The target is Hydrophobic surface binding protein A from Aspergillus.

Target sequence: MQRSRINFRTGVLGFNYLRRRALSDSSARAATPILRRDAAKVQGDITQKIEPQINTLYNDVRGFPTSGLTGAMTIRSDLQSLATTVNDATADVKSTGSLDTPSGTTILADIQSLMPTSLVTLTHVGAEAPAWEDIQGGPALILSDLRSLKTALDNFANALISNEPLLLQAKALAIKTQIDGGLDIAIAPYSV

Starting binder: MSRRRRRRFLNSREWREFFRKLVRIIVIVQKNNPDLVEELLDVLEIFLNRSPRYRKIIRLFFRMLNNIEGEAAKKVKKFFRRWFRRRRR

Everything said here about structures and binding comes from computational prediction rather than measurement.

Round 1 tried R4Y. Carrying it, the binder was predicted to bind about as well as the starting design, which stayed on as the reference, the best design so far. The binder's Arg4, early in helix 1, had no lasting contact with the target, and neither did the tyrosine, so the new ring had nothing to work with.

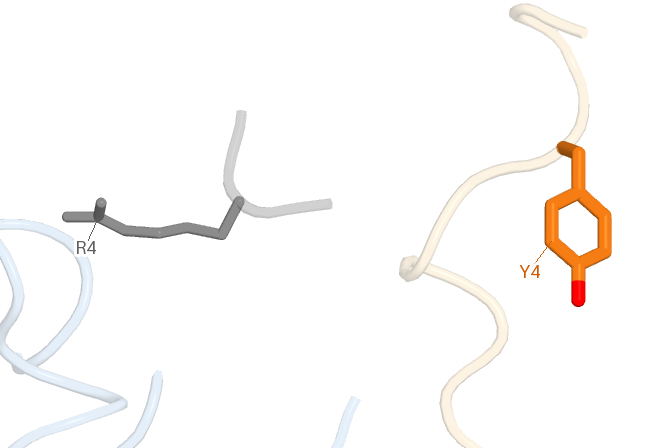
R4Y, with the old binder laid onto the new pose and no target residue near enough to draw; close-ups show old side chains in gray, new ones in orange and target residues in blue. Each close-up shows one of several predicted models, with close polar atoms joined by dashes; the description keeps to bonds found in a majority of the models.

Round 2 combined F18Y, I25L and R50K. Applied to the reference, they strongly disfavored predicted binding. In the binder's helix 1, Phe18 had rested against the target's Ile185 and Ala188, and Ile25 against Leu119 and Ile185. In helix 2, Arg50 had hydrogen-bonded to the backbone of the target's Ala127. The swaps look conservative, but the variant could not be placed reliably, so no single edit could be blamed.

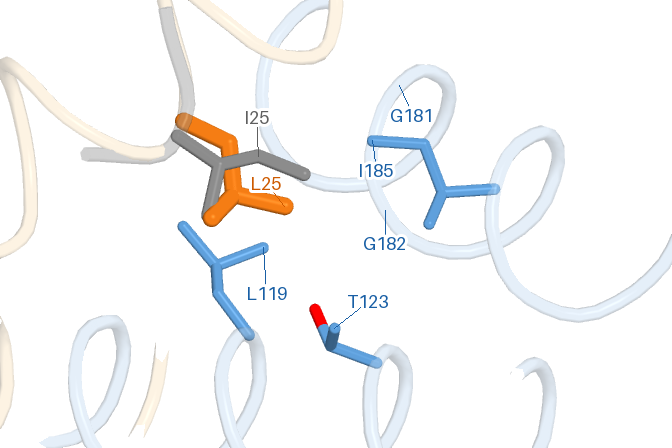
I25L with the target's Leu119, Thr123, Gly181, Gly182 and Ile185.

Round 3 brought R5S, L36A and E39P, a change that hurt predicted binding badly. The binder's Arg5 had only grazed the target, but its Leu36 had covered the target's Pro116 and Val120. Its Glu39 had hydrogen-bonded to Tyr58 and His124 and formed a salt bridge with Arg62. The variant adopted a different pose, with none of the new residues in stable contact. Alanine removes most of leucine's nonpolar surface, and proline both lacks the carboxylate and can distort helix 2, so either could have contributed.

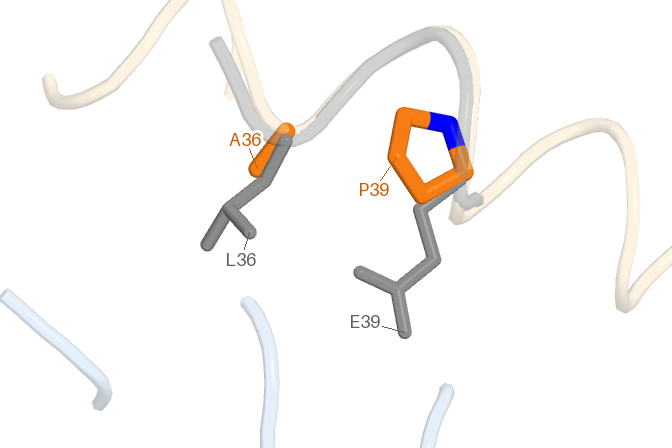
E39P and L36A, with the old binder laid onto the new pose and no target residue within drawing range.

The round 4 variant, with R4Q, E39R and R50Q, was compared with the reference, and its predicted binding was judged far worse. The pose changed: the binder's Gln4 brushed the target's Thr47, Gln50 hydrogen-bonded to the target's Gln178, and Arg39 found no regular partner. Putting a positive charge where glutamate had paired with the target's Arg62 was a plausible cause, though this round did not isolate it.

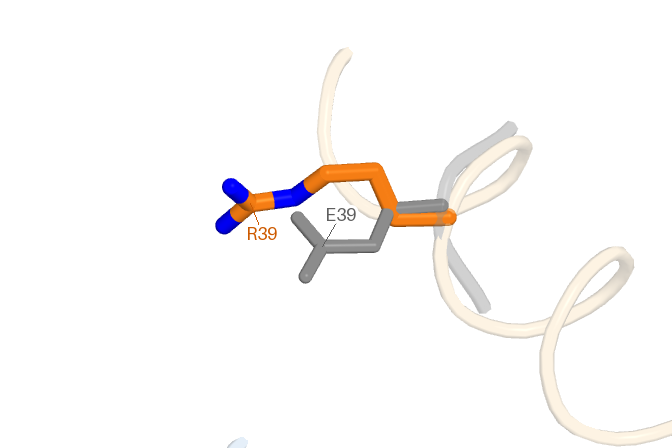
E39R, with the old binder laid onto the new pose and no target residue close enough to show.

Round 5 tried I28V, L36F and F47N. With these, the binder was predicted to be much weaker than the reference. Its Ile28 had lain against the target's Leu119 and Gln178, Leu36 against Pro116 and Val120, and Phe47 over Gly126 and Ala127. The edits made these nonpolar contacts smaller, bulkier and polar, respectively. Any of them might have spoiled the fit, and no trustworthy pose emerged to show which.

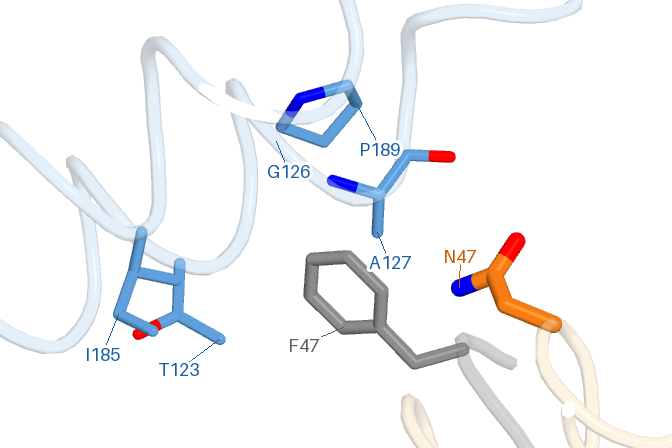
F47N, with the variant laid onto the earlier design's pose, beside the target's Thr123, Gly126, Ala127, Ile185 and Pro189.

Round 6 applied V29I alone, and it heavily disfavored binding in the model. Val29, in the binder's helix 1, had touched the target's Pro116 and Val120. Isoleucine kept only Pro116, and further along the helix Lys21 stopped lying against the target's Asp184 and Ile185. The likely reading was that the site had no room for an extra carbon, which nudged the helix out of place.

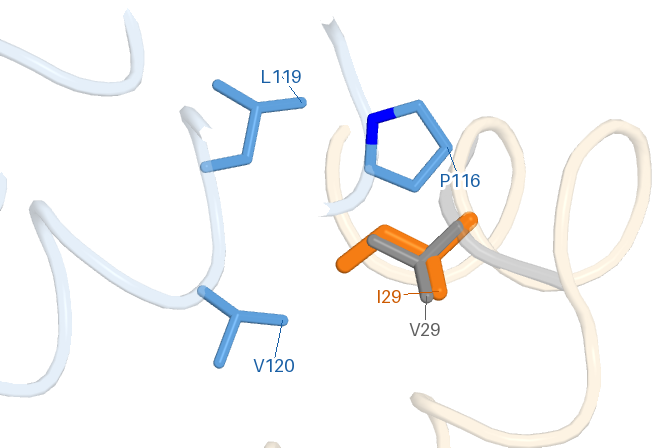
V29I with the target's Pro116, Leu119 and Val120.

Round 7 made the edits R7Y, I28K and E39N, which hurt modelled binding severely and left the pose uncertain. The binder's Arg7 had merely skimmed the target's Ser191 and Val192, so the other edits were likelier culprits. Lys28 put a charge where isoleucine had met the target's Leu119, while Asn39 was shorter than glutamate and could not form its salt bridge with Arg62.

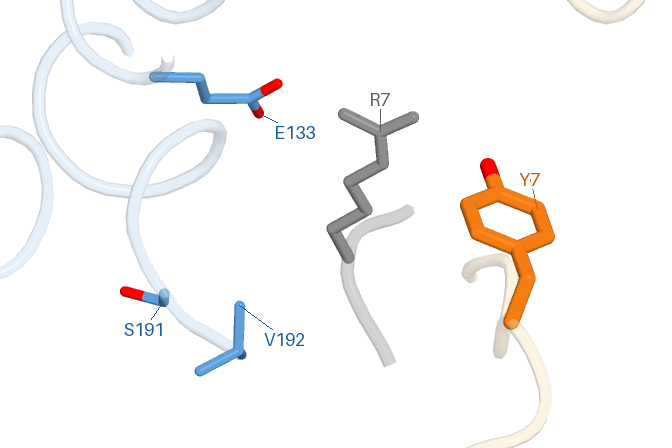
R7Y, with the variant laid onto the earlier design's pose, near the target's Glu133, Ser191 and Val192.

Round 8 assessed R50Q by itself. Its predicted binding was judged better, and it became the reference. Arginine had hydrogen-bonded to the backbone of the target's Ala127 and leaned on Pro130. Glutamine kept these contacts and also bonded to the backbone of Gly126. Elsewhere, the binder's Ile28 reached the target's Met115, and its Leu44 reached Thr123. A shorter, neutral amide seemed to suit the backbone at this end of the target helix. The loss in round 4 therefore probably came from the edits that accompanied R50Q.

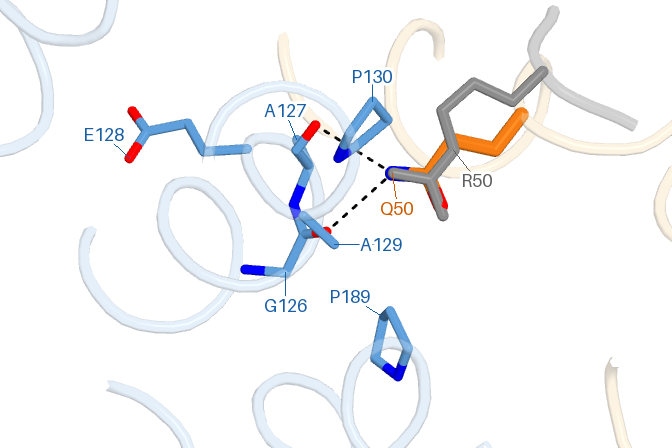
R50Q with the target's Gly126, Ala127, Glu128, Ala129, Pro130 and Pro189.

Round 9 tried R7N, K21E, E39K and L44R. Carrying them, the binder was expected to be far weaker than the reference, and it had no dependable pose. Its Arg7 had been peripheral, but Lys21 had formed a salt bridge with the target's Asp184, as had Glu39 with Arg62. Reversing both charges would set like against like, while Arg44 brought a charge to leucine's contact with the target's Thr123. These liabilities could not be separated.

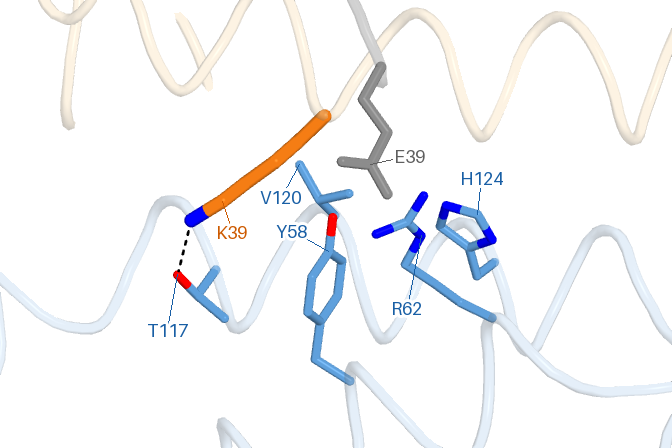
E39K with the target's Tyr58, Arg62, Thr117, Val120 and His124.

Round 10 applied K21N, I25T, V43A and F47L, which together favored predicted binding and gave a new reference. In the binder's helix 1, Asn21 stayed against the target's Gly181 and Ile185 but gave up the Asp184 salt bridge, and Thr25 kept Leu119 while losing Ile185. In helix 2, Ala43 retained the target's Thr123 and His124, and Leu47 held Gly126, Ala127 and Pro189 but also lost Ile185.

Meanwhile, the binder's Arg24 gained the target's Thr177 and Gln178, and its Val29 gained Leu119. Every new side chain was smaller, which may have let the helices settle closer, although the credit belonged to the set as a whole.

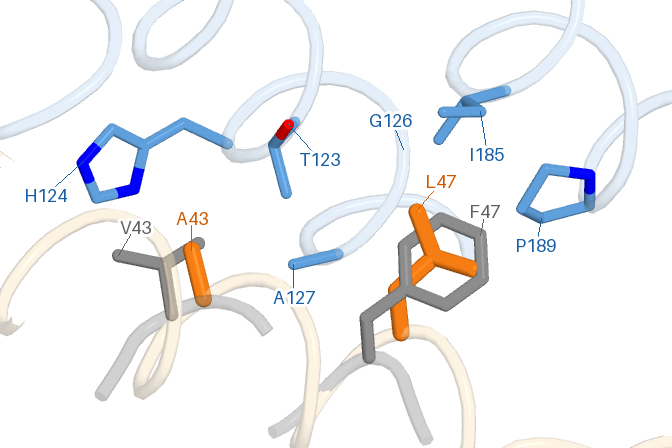
F47L and V43A with the target's Thr123, His124, Gly126, Ala127, Ile185 and Pro189.

Round 11 introduced R3Y, L36V, E39A and Y54H, a change that sharply hurt predicted binding. The binder's Arg3 had been clear of the target, and Tyr54 in helix 3 had only brushed Ala188 and Pro189. Val36 had less reach than leucine toward the target's Pro116 and Val120, and Ala39 could make none of glutamate's polar bonds. These were the natural suspects, but the model offered no credible placement to check.

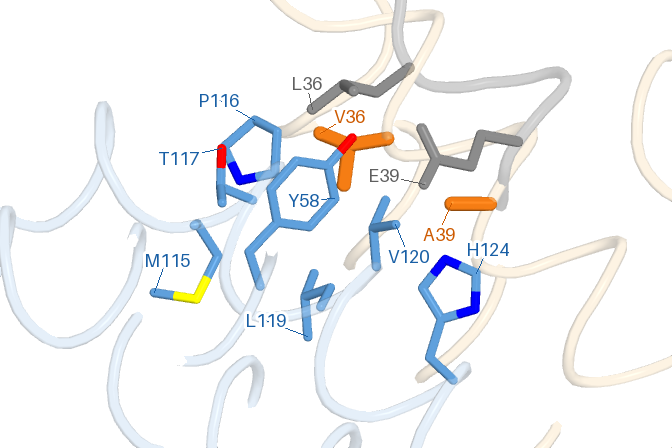
L36V and E39A, with the variant laid onto the earlier design's pose, among the target's Tyr58, Met115, Pro116, Thr117, Leu119, Val120 and His124.

In round 12, the V37L variant was set against the reference, and its predicted binding was judged equivalent, so the edit was not kept. Position 37 sits next to Leu36 in the binder's helix 2, but neighbors in a helix point in different directions, and neither valine nor leucine engaged the target.

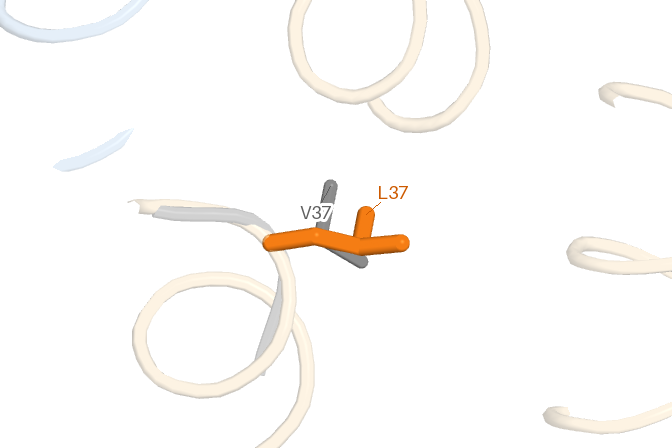
V37L, with no target residue near enough to draw.

Round 13 tried L10E, E14F and N33Q. With these, the binder was predicted to be stronger, and it took over as the reference. Positions 10 and 14 in helix 1 had no persistent target contact before or after. In the loop, Gln33 lay against the target's Pro116 just as asparagine had. The binder's Val29 regained contact with the target's Val120 and Glu39 settled against His124, while Asn32 let go of Pro116. That suggested a small reseating, but the contacts did not show which edit helped.

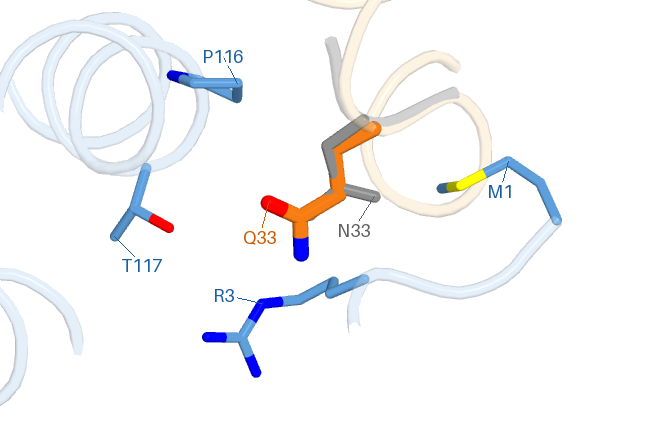
N33Q with the target's Met1, Arg3, Pro116 and Thr117.

Round 14 applied N21H, P34R, L36E and L44Y, which greatly disfavored predicted binding. The binder's His21 added hydrogen bonds to the target's Gln178, Arg34 bonded to Thr117, and Tyr44 kept leucine's contact with Thr123. Glu36 bonded to Tyr58, leaving the nonpolar Pro116 and Val120 that leucine had covered.

The pose shifted. The binder's Phe9 and Phe14 reached the target's Ala188, but Phe18 lost it, Leu22 lost Ile185 and Arg24 lost Thr177. The new contacts apparently did not make up for the disturbed packing.

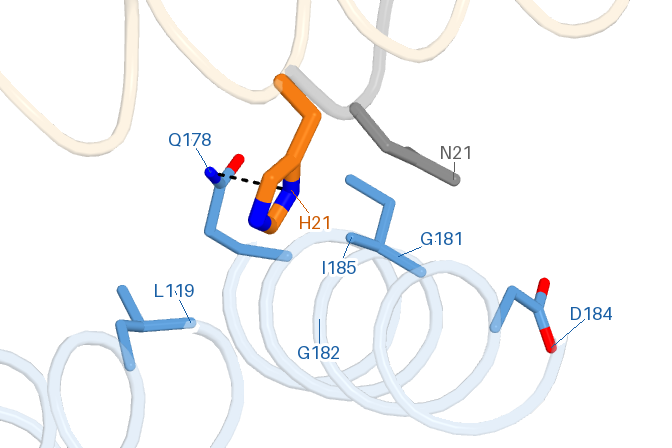
N21H with the target's Leu119, Gln178, Gly181, Gly182, Asp184 and Ile185.

Round 15 brought L22V, D35E, L36K and E39R, and the change hurt binding in the prediction. The binder took a different pose. Its Lys36 and Arg39 left their old sites for an acidic part of the target, where Lys36 met Asp184 and Arg39 formed salt bridges with Asp180 and Asp184. Val22 only grazed Thr123, where leucine had rested on Ile185, and position 35 stayed out of contact. The added positive charge may have drawn helix 2 into a poorer arrangement.

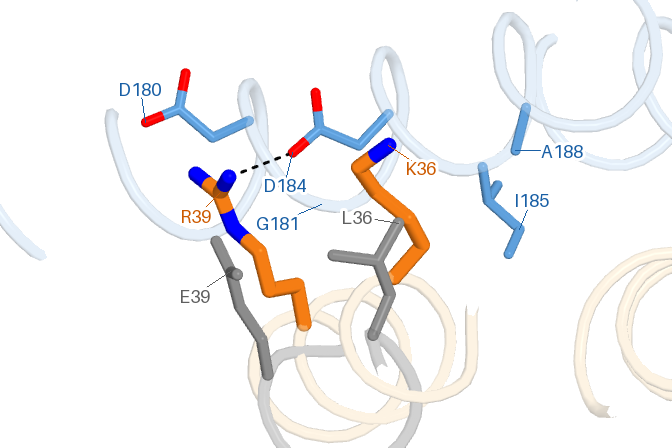
E39R and L36K, with the old binder laid onto the new pose, near the target's Asp180, Gly181, Asp184, Ile185 and Ala188.

Round 16 compared F62A with the reference. Predicted binding was judged about the same, and the reference stood. Neither phenylalanine nor alanine at this position in the binder's helix 3 held any contact with the target. The binder's Arg53 picked up the target's Val192, to no evident benefit.

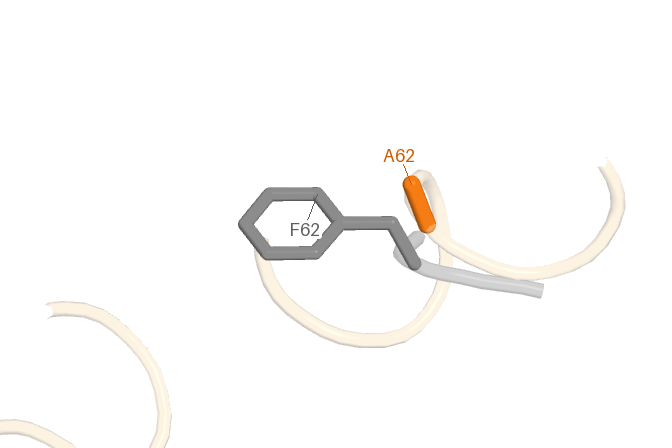
F62A, with no target residue within drawing range.

Round 17 tried R7E. Carrying it, the binder was expected to bind much as the reference did, and the edit was dropped. The binder's Arg7 had no regular target contact by this stage, and glutamate made none either. Tolerance of a charge reversal here fit the idea that other edits had driven the losses in rounds 7 and 9.

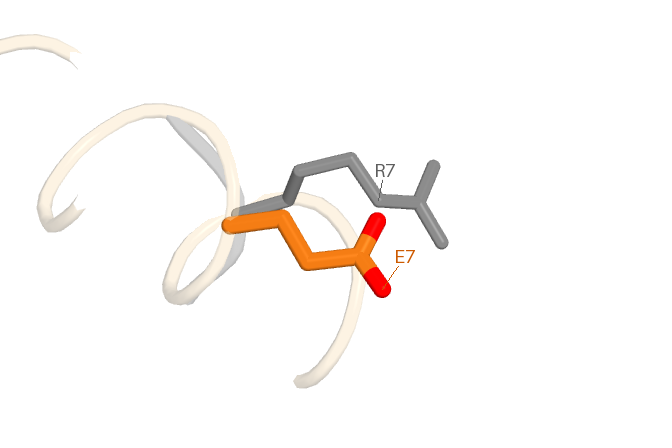
R7E, with the old binder laid onto the new pose and no target residue close enough to show.

Round 18 applied F18I, which disfavored predicted binding. The binder's Phe18 had spanned the target's Ile185 and Ala188. Isoleucine touched Asp184 instead, and the binder's Arg24 lost the target's Thr177. The smaller, branched side chain probably could not cover that nonpolar patch as the ring had.

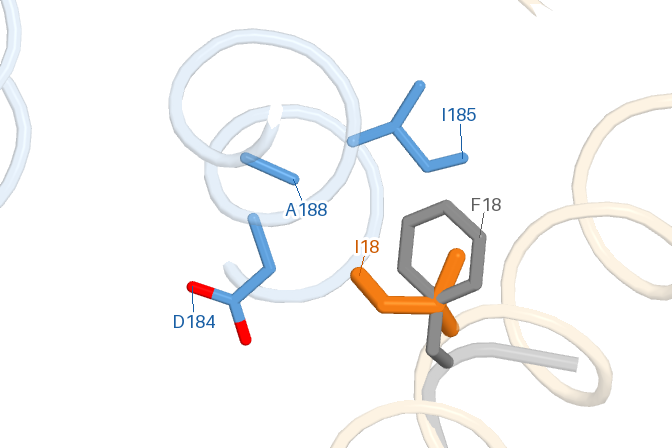
F18I with the target's Asp184, Ile185 and Ala188.

The best design overall was the reference from round 13, carrying L10E, E14F, K21N, I25T, N33Q, V43A, F47L and R50Q. It was predicted to bind far better than the starting design, with a confidently modelled interface.

Final binder: MSRRRRRRFENSRFWREFFRNLVRTIVIVQKNQPDLVEELLDALEILLNQSPRYRKIIRLFFRMLNNIEGEAAKKVKKFFRRWFRRRRR

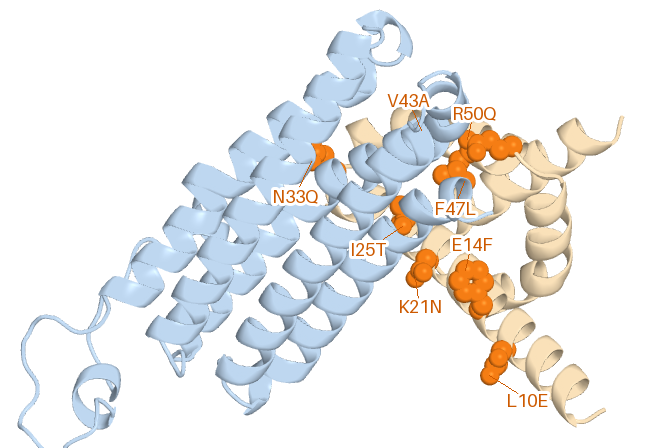
The whole final complex, with the target in pale blue, the binder in pale orange and the side chains that differ from the start as orange spheres.

For this target, the predictions favored a closely fitted, mostly nonpolar face on the binder's first two helices. Single edits gave the clearest guidance: phenylalanine rather than isoleucine at 18, over the target's Ile185 and Ala188; valine rather than isoleucine at 29, against Pro116, Leu119 and Val120; and glutamine rather than arginine at 50, bonding to the backbone of Gly126 and Ala127.

The predictions also favored keeping the binder's Glu39, facing the target's Tyr58, Arg62 and His124, and its Leu36, over Pro116 and Val120. Every variant that replaced either did worse, though always alongside other edits. The binder's Leu22, Ile28, Leu40, Leu44 and Ile46 supplied further nonpolar contact, and the smaller Asn21, Thr25, Ala43 and Leu47 were favored as a group. Edits at the noncontacting positions 4, 7, 37 and 62 made little difference.

On this evidence, the things to avoid were extra bulk at 29, a positive or missing charge at 39, charges at the nonpolar contacts, and new polar bonds made at the cost of the established packing.